Variants of a minibinder against a DUF35 domain-containing protein

The target is a DUF35 domain-containing protein from Nitrososphaerota.

Target sequence: MTRFEDELSRNNFVCSKCMKCIHWVWPPSEFCNKCLGNVEWLHVPSNATLVEFSRKGDAYFCIAEFENSIRVIGTISEPISDLIPGQMLILEYCTYDKTPKFVFKIS

Starting binder: NVKEIKKFIKSILEYLLENYGKEIGLFDGFYQIIHELDMFYEFYKSDDKDDKRIGLKILKVFLKDAAIVLDMLERFIKKKNQ

Predicted starting complex, target first:
């Protein structure tokens, strides 16, 4: 289990960040995608923005963006009929079960 | 057809993950883009136009992320062959 997967399974959203280039390395990697230098693994702030959403069955799936750079696919835990792209989200929790899972609520 | 194209692309990514990604620490990148590719198809195969719309946006996310992962792989393969 990689560091990314292991931390997600413990409800910790961490990601690689290059401290030389000062950017989040997404997708996560042990090396910077710009300079190939080493990365630090830091907690990603839980605030995100709603990029896109769709209702699928009883679930609302979304694309959420953290730190103006990290886009993930997740779900919104409350049924909300008036979702608008650009709304602020808060990561309620994350986990890992064969794939990353991200669950959001409207902030 | 899109199902067969997606299967083909996924098999290529899984091959690269198994043969290179584990050795050079690109597991997370490959797992992430494979997940994004699967999610693209899950939404695109729907008859719902809103699902197809989000599916195409997921495809954009996948294409950007895949380019980053494969560029890193290319750099590591070049370095290893020296």
């Amino acid at each position: 289990m990689t560091r990314f997967e292991d931390e997600l399974s413990r409800n910790n959203f961490v990601c690689s960040k290059c401290m030389k280039c000062i950017h989040w390395v997404w997708p996560p990697s042990e090396f910077c995608n710009k300079c190939l230098g080493n990365v630090e693994w830091l907690h990603v702030p839980s605030n995100a923005t709603l990029v896109e959403f769709s209702r699928k069955g009883d679930a609302y799936f979304c694309i959420a963006e953290f730190e103006n750079s990290i886009r993930v696919i997740g779900t919104i835990s409350e049924p909300i009929s008036d979702l608008i792209p650009g709304q602020m989200l808060i990561l309620e929790y994350c986990t890992y079960d064969k794939t990353p899972k991200f669950v959001f609520k409207i902030s | 057809n899109v199902k067969e194209i997606k299967k083909f692309i996924k098999s290529i990514l899984e091959y690269l993950l198994e043969n290179y990604g584990k050795e050079i620490g690109l597991f997370d990148g490959f797992y992430q883009i494979i997940h994004e590719l699967d999610m693209f198809y899950e939404f695109y195969k729907s008859d719902d136009k809103d699902d197809k719309r989000i599916g195409l946006k997921i495809l954009k996310v996948f294409l950007k992320d895949a380019a980053i992962v494969l560029d890193m792989l290319e750099r590591f393969i070049k370095k290893k062959n020296q």

All structures and outcomes here are computed predictions, untested by experiment.

The first mutant is G29Y/R53H, with the starting binder as parent. Gly29 makes a backbone hydrogen bond with target Pro28, and Arg53 a salt bridge with target Glu52. The modelled interaction gets much weaker. Tyr29 lies against target Pro27, Pro28 and Ser29 without that bond, and His53 hardly reaches Glu52. Either loss could be responsible.

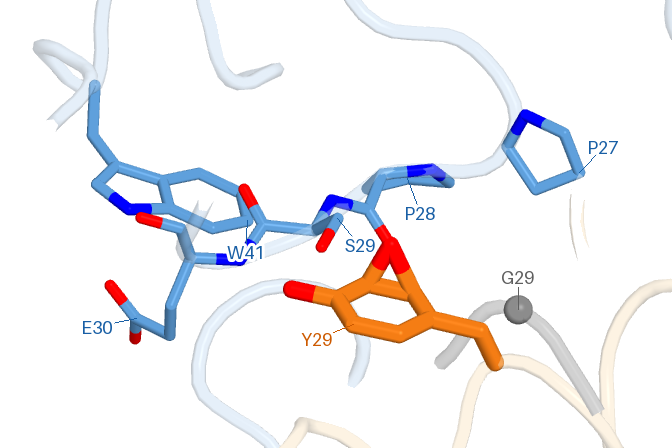
G29Y near target Pro27, Pro28 and Ser29, with the old residue gray, the new one orange and the target's residues blue. Here and below, any dashes link polar atoms that lie close in one sampled model; some don't hold up in repeat predictions, and the text doesn't count them.

D28N alters an aspartate that hydrogen-bonds to target Thr2 and touches Phe4 and Pro28. It is predicted to impair binding. Asn28 keeps the bond but leaves Phe4, and binder Lys57 loses its salt bridge to target Glu52. Since the shapes are similar, the charge may matter.

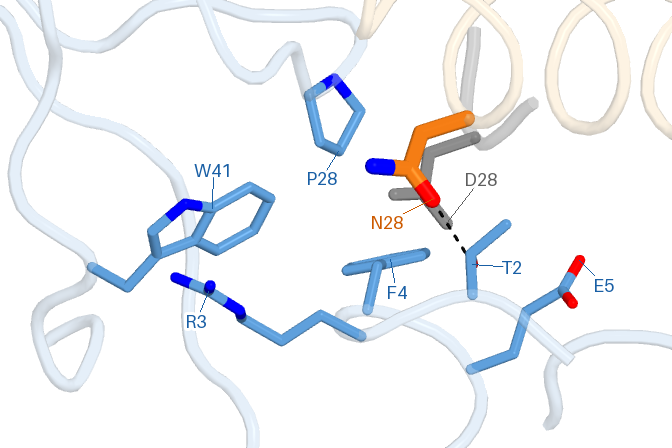
D28N beside target Thr2, Phe4 and Pro28.

D28Y/D51Y replaces the same aspartate along with Asp51, which hydrogen-bonds to target Ser54. This mutant ranks lower. Tyr28 reaches target Trp41 and bonds to Glu30, while Tyr51 meets target Lys56 and Phe61. The added surface apparently fails to repay the loss of both original hydrogen bonds.

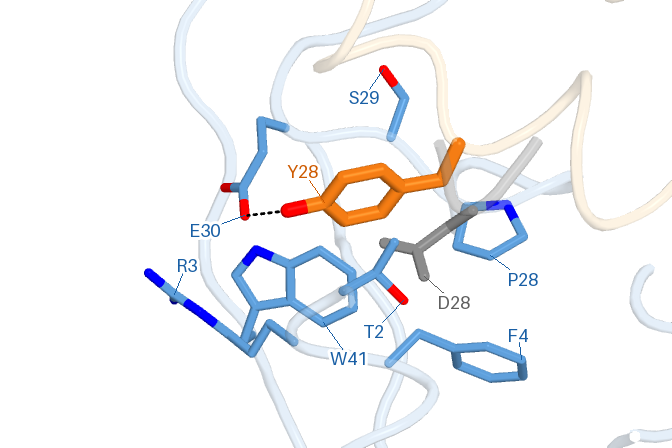
D28Y among target Thr2, Pro28, Glu30 and Trp41.

D51E lengthens the helix 3 partner of target Ser54 by one carbon. The modelled interaction gets stronger, and this mutant becomes the parent. Glu51 rests against target Lys56 in a salt bridge, binder Asp50 takes over Ser54, and binder Arg53 bonds to the backbone of target Phe53. The longer reach plausibly improves the fit along this strand.

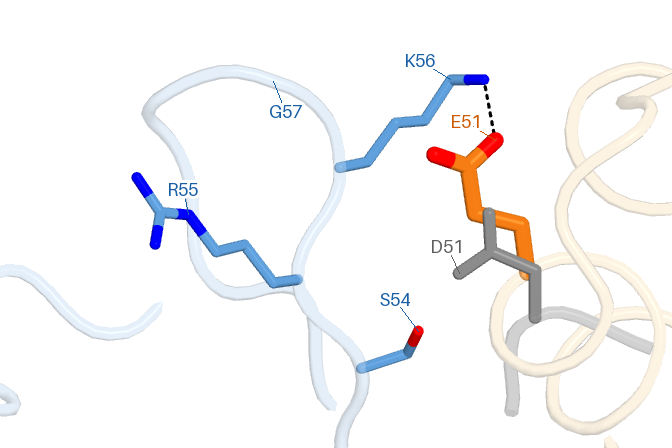
D51E beside target Ser54 and Lys56.

F43W/I58N changes Phe43, which contacts target Lys56 and Phe61, and Ile58, which contacts target Ile63 and Ile73. The predicted effect is strongly negative. Trp43 trades Lys56 for target Ser54, and Asn58 retains only Ile73. An amide probably suits this hydrophobic patch poorly, though the larger ring may also contribute.

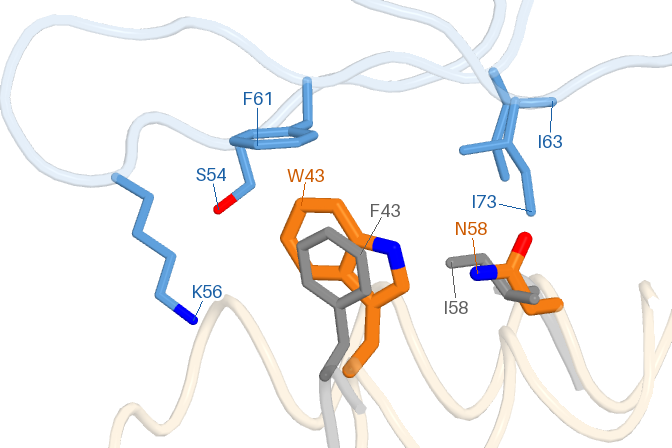
F43W/I58N with target Ser54, Lys56, Phe61, Ile63 and Ile73.

F43L/I68T edits that phenylalanine together with Ile68, which sits against target Pro27 and Asn33. The pair is expected to hurt. Leu43 keeps only target Phe61, Thr68 keeps only Pro27, and binder Glu51 loses its salt bridge. Both replacements are smaller and likely cover too little of the surface.

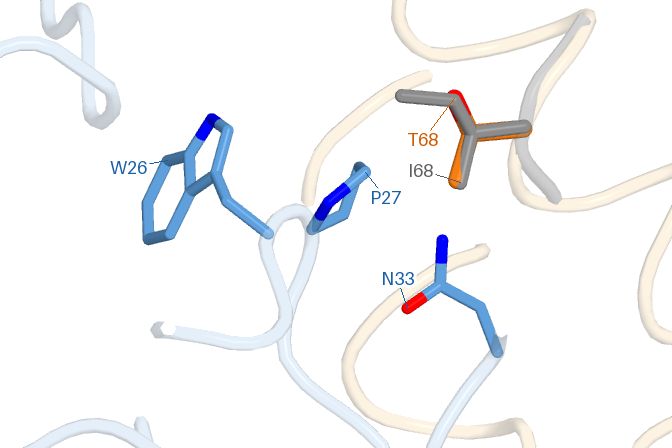
I68T near target Trp26, Pro27 and Asn33.

In I24L/D65F, the old loop residue Ile24 grazes target Phe31, while Asp65 hydrogen-bonds to target Trp26 and touches Pro27. The mutant ranks far lower. Leu24 has no stable contact, and Phe65 meets Trp26 and Pro27 without the bond. Binder Gln32 also leaves Pro27, suggesting that the ring crowds a site suited to a small polar group.

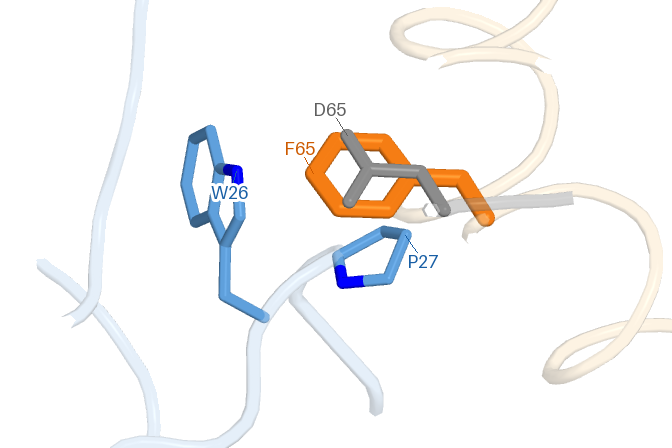
D65F against target Trp26 and Pro27.

E51I/D65A removes the carboxylates that engage target Lys56 and Trp26, respectively. It is predicted to impair binding severely. Ile51 still touches Lys56, but Ala65 reaches only target Pro27, and binder Asp50 lets go of target Ser54. The lost polar contacts may explain this, although the two edits cannot be separated here.

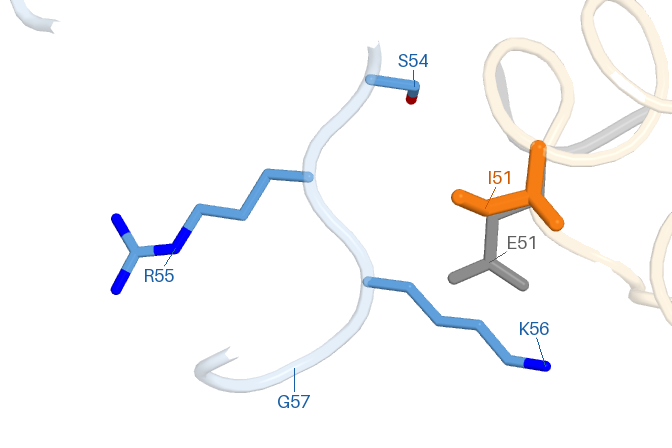
E51I near target Ser54 and Lys56.

K57R/I68N replaces Lys57, which lies along target Glu52, and Ile68, the neighbor of target Pro27 and Asn33. The modelled interaction gets weaker. Arg57 only brushes target Glu52 and Ile63, and Asn68 is similarly loose at target Trp26 and Pro27. As with threonine, a polar residue at 68 may give up useful packing.

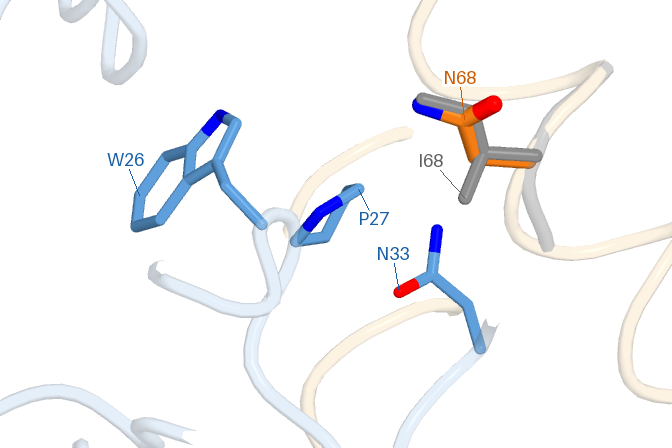
I68N with target Trp26, Pro27 and Asn33.

I24F/I54F substitutes for Ile24, at the edge of target Phe31, and Ile54, which rests on target Glu52, Phe53 and Ser54. The pair is predicted to improve binding, and both edits join D51E in the parent. Phe24 remains peripheral, whereas Phe54 extends to target Phe61, Cys62 and Ile63, the last of which binder Ile58 gives up. A ring spanning both strands is the likelier source of the gain, but neither edit is tested alone.

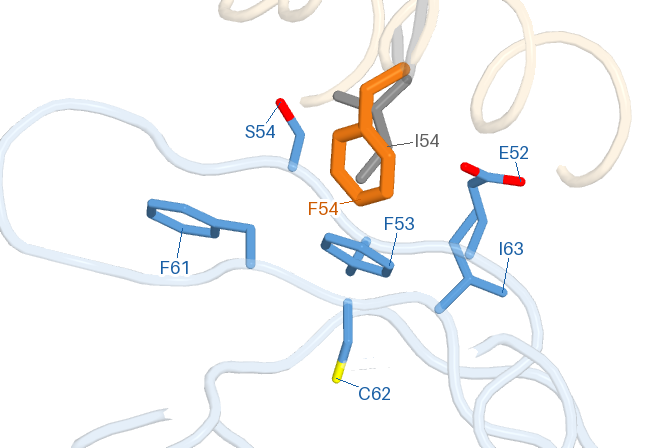
I54F over target Glu52 to Ser54 and Phe61 to Ile63.

K57N/D65I changes the lysine beside target Glu52 and the aspartate bonded to target Trp26. This is expected to hurt badly. Asn57 holds its contact, while Ile65 touches Trp26 and target Pro27 with no hydrogen bond, and binder Gln32 again leaves Pro27. A nonpolar residue at 65 looks like the main problem.

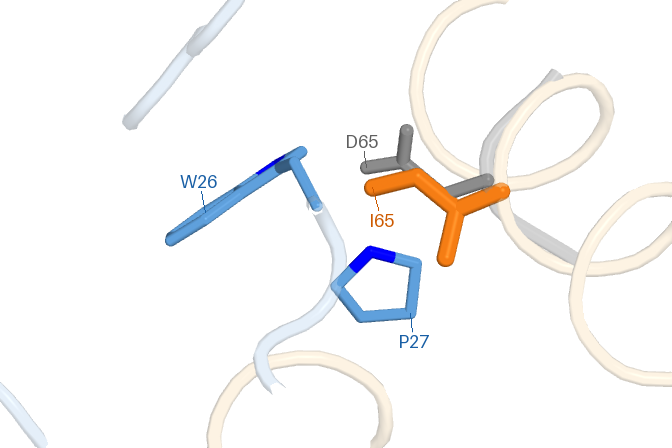
D65I beside target Trp26 and Pro27.

F54N/I58L replaces the ring spanning the two target strands and Ile58, now touching target Ile73. The mutant ranks far below the parent. Asn54 hydrogen-bonds to target Ser54 but loses Phe53 and Phe61 through Ile63, while Leu58 touches both Ile63 and Ile73. The leucine is a conservative change, so lost aromatic packing is the more probable cause.

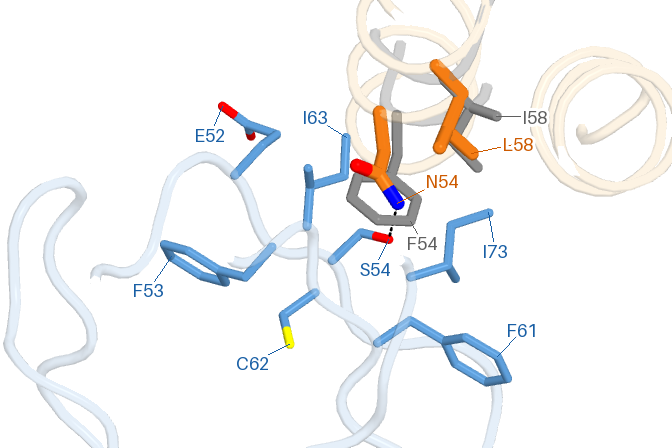
F54N/I58L with target Phe53, Ser54, Phe61, Ile63 and Ile73.

G25M/I33R alters a loop glycine whose backbone bonds to that of target Glu30, and an isoleucine skimming target Pro27. The modelled interaction becomes far weaker. Met25 finds no lasting contact, and Arg33 scarcely meets target Trp26 and Pro27. Binder Asp28 and Gly29 also lose their hydrogen bonds, suggesting that one or both edits unseat this segment.

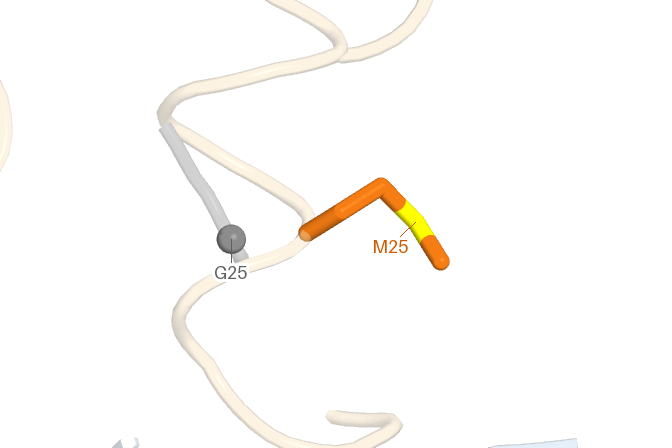
G25M, with the old binder laid onto the new pose and no target residue near enough to draw.

H35Y changes a helix 2 histidine lying against target Thr99 and Pro100. The predicted effect is neutral, and the parent is kept. Tyr35 touches the same pair, so either ring seems to serve.

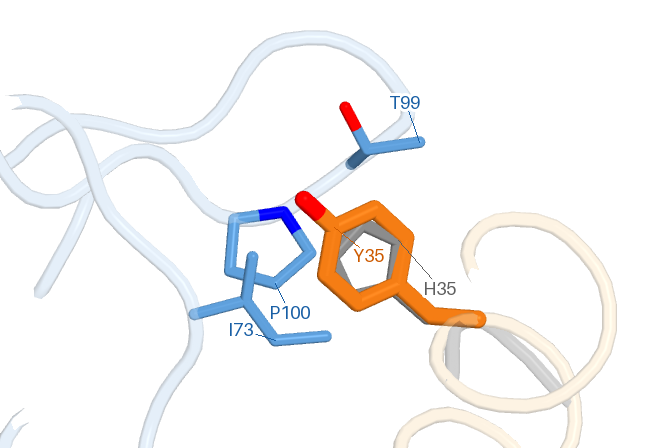
H35Y near target Ile73, Thr99 and Pro100.

M72H replaces a methionine in contact with target Ser29, Phe31 and Asn33. It ranks about level with the parent and is not carried forward. His72 keeps Phe31 and Asn33, and binder Gly25 gains a hydrogen bond to Ser29, perhaps offsetting the lost packing.

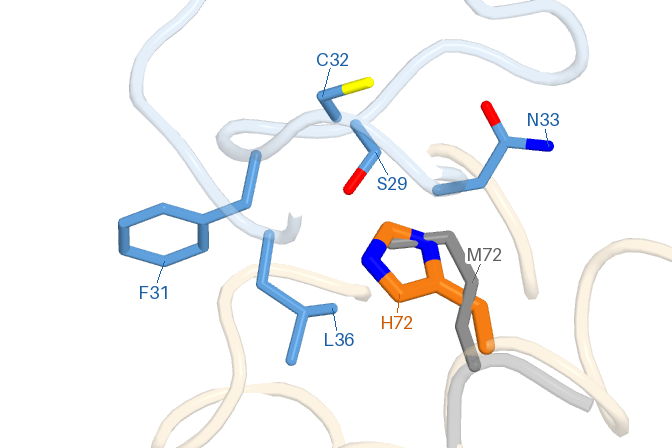
M72H among target Ser29, Phe31 and Asn33.

G25Y/D65T edits the glycine bonded to target Glu30 and the aspartate bonded to target Trp26. Predicted binding is essentially unchanged, so the parent stays. Tyr25 lies against Glu30 and target Phe31, and Thr65 touches target Pro27. Both original hydrogen bonds disappear, as does that of binder Gly29, so none is indispensable. Small, polar threonine may be acceptable at 65, or the tyrosine's packing may hide a cost.

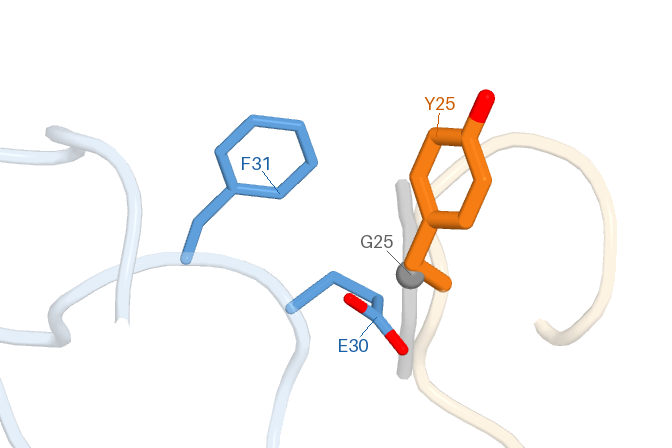
G25Y beside target Glu30 and Phe31.

M72L puts a branched side chain where methionine meets target Ser29, Phe31 and Asn33. It is expected neither to help nor to hurt, and is set aside. Leu72 retains only Asn33, implying that the other contacts add little.

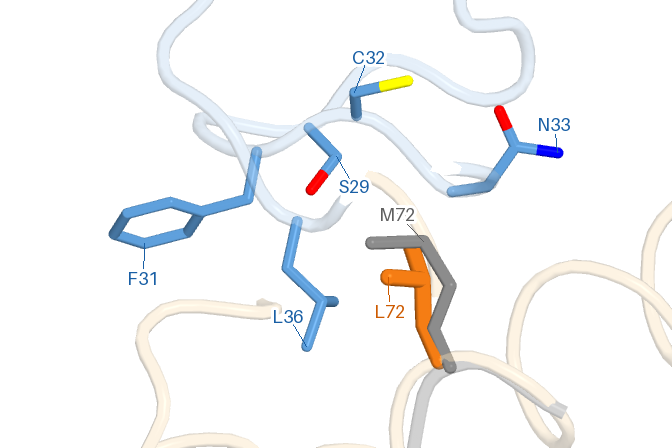
M72L near target Phe31, Asn33 and Leu36.

E51L replaces the glutamate paired with target Lys56. The modelled interaction holds about steady, and the parent keeps glutamate. Leu51 lies along the lysine without a salt bridge, so the earlier gain from D51E may owe more to fit than to charge. This also points toward Ala65 as the trouble in E51I/D65A, though isoleucine and leucine need not behave alike.

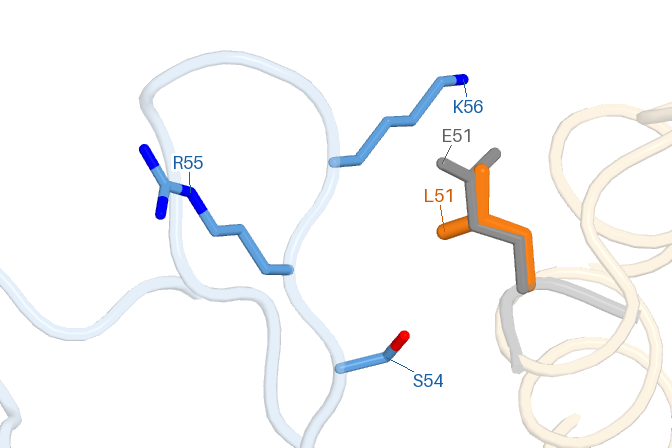
E51L beside target Ser54, Arg55 and Lys56.

M72V shortens the methionine that spans target Ser29, Phe31 and Asn33. The ranking hardly moves, and the edit is not kept. Val72 touches only Asn33, again suggesting a tolerant position.

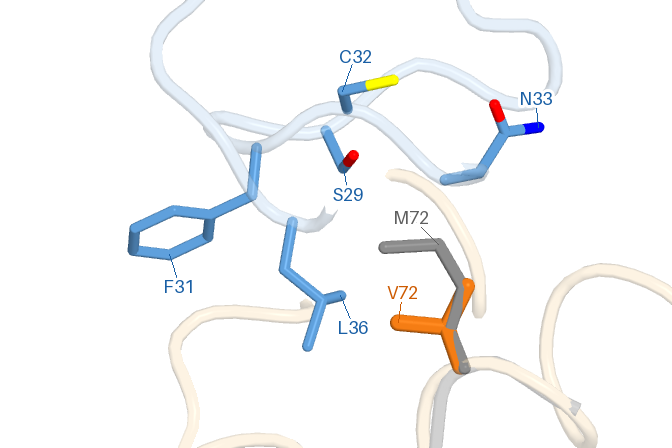
M72V with target Ser29, Phe31 and Asn33.

The best design is I24F/D51E/I54F, which ranks far higher than the start and has a confidently predicted interface.

Final binder: NVKEIKKFIKSILEYLLENYGKEFGLFDGFYQIIHELDMFYEFYKSDDKDEKRFGLKILKVFLKDAAIVLDMLERFIKKKNQ

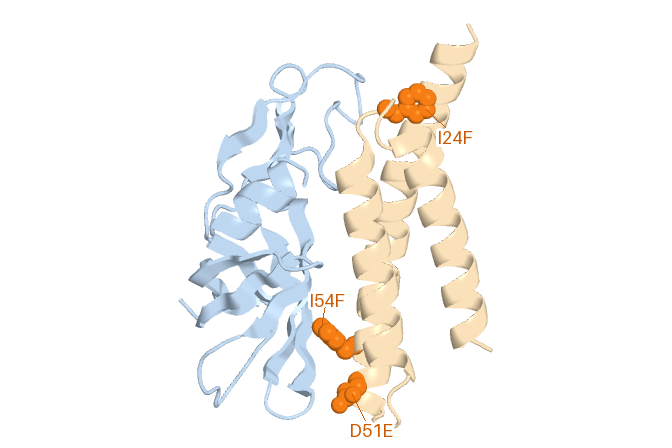
The final complex, with the target pale blue, the binder pale orange and the side chains that differ from the start as orange spheres.

The predictions favor a binder that covers the target's strands around Phe61, Ile63 and Ile73 with hydrophobic side chains: an aromatic ring at binder position 54, supported by Phe43 and Ile58. Alongside, position 51 does well with glutamate or leucine against target Lys56, while binder Asp50 and Arg53 supply polar contacts to target Glu52 through Ser54.

Around the target loop bearing Trp26 and Pro27, they favor binder Asp28, Gly29, Ile68 and a small polar residue at 65, where threonine is tolerated at least in company with Tyr25. Position 35 accepts histidine or tyrosine, and 72 accepts varied side chains. The changes to avoid are polar residues at 54, 58 or 68, nonpolar ones at 65, resizing Phe43, and replacing Asp28 with asparagine or tyrosine. Most of these cautions rest on paired edits, so their assignment to single positions remains an inference.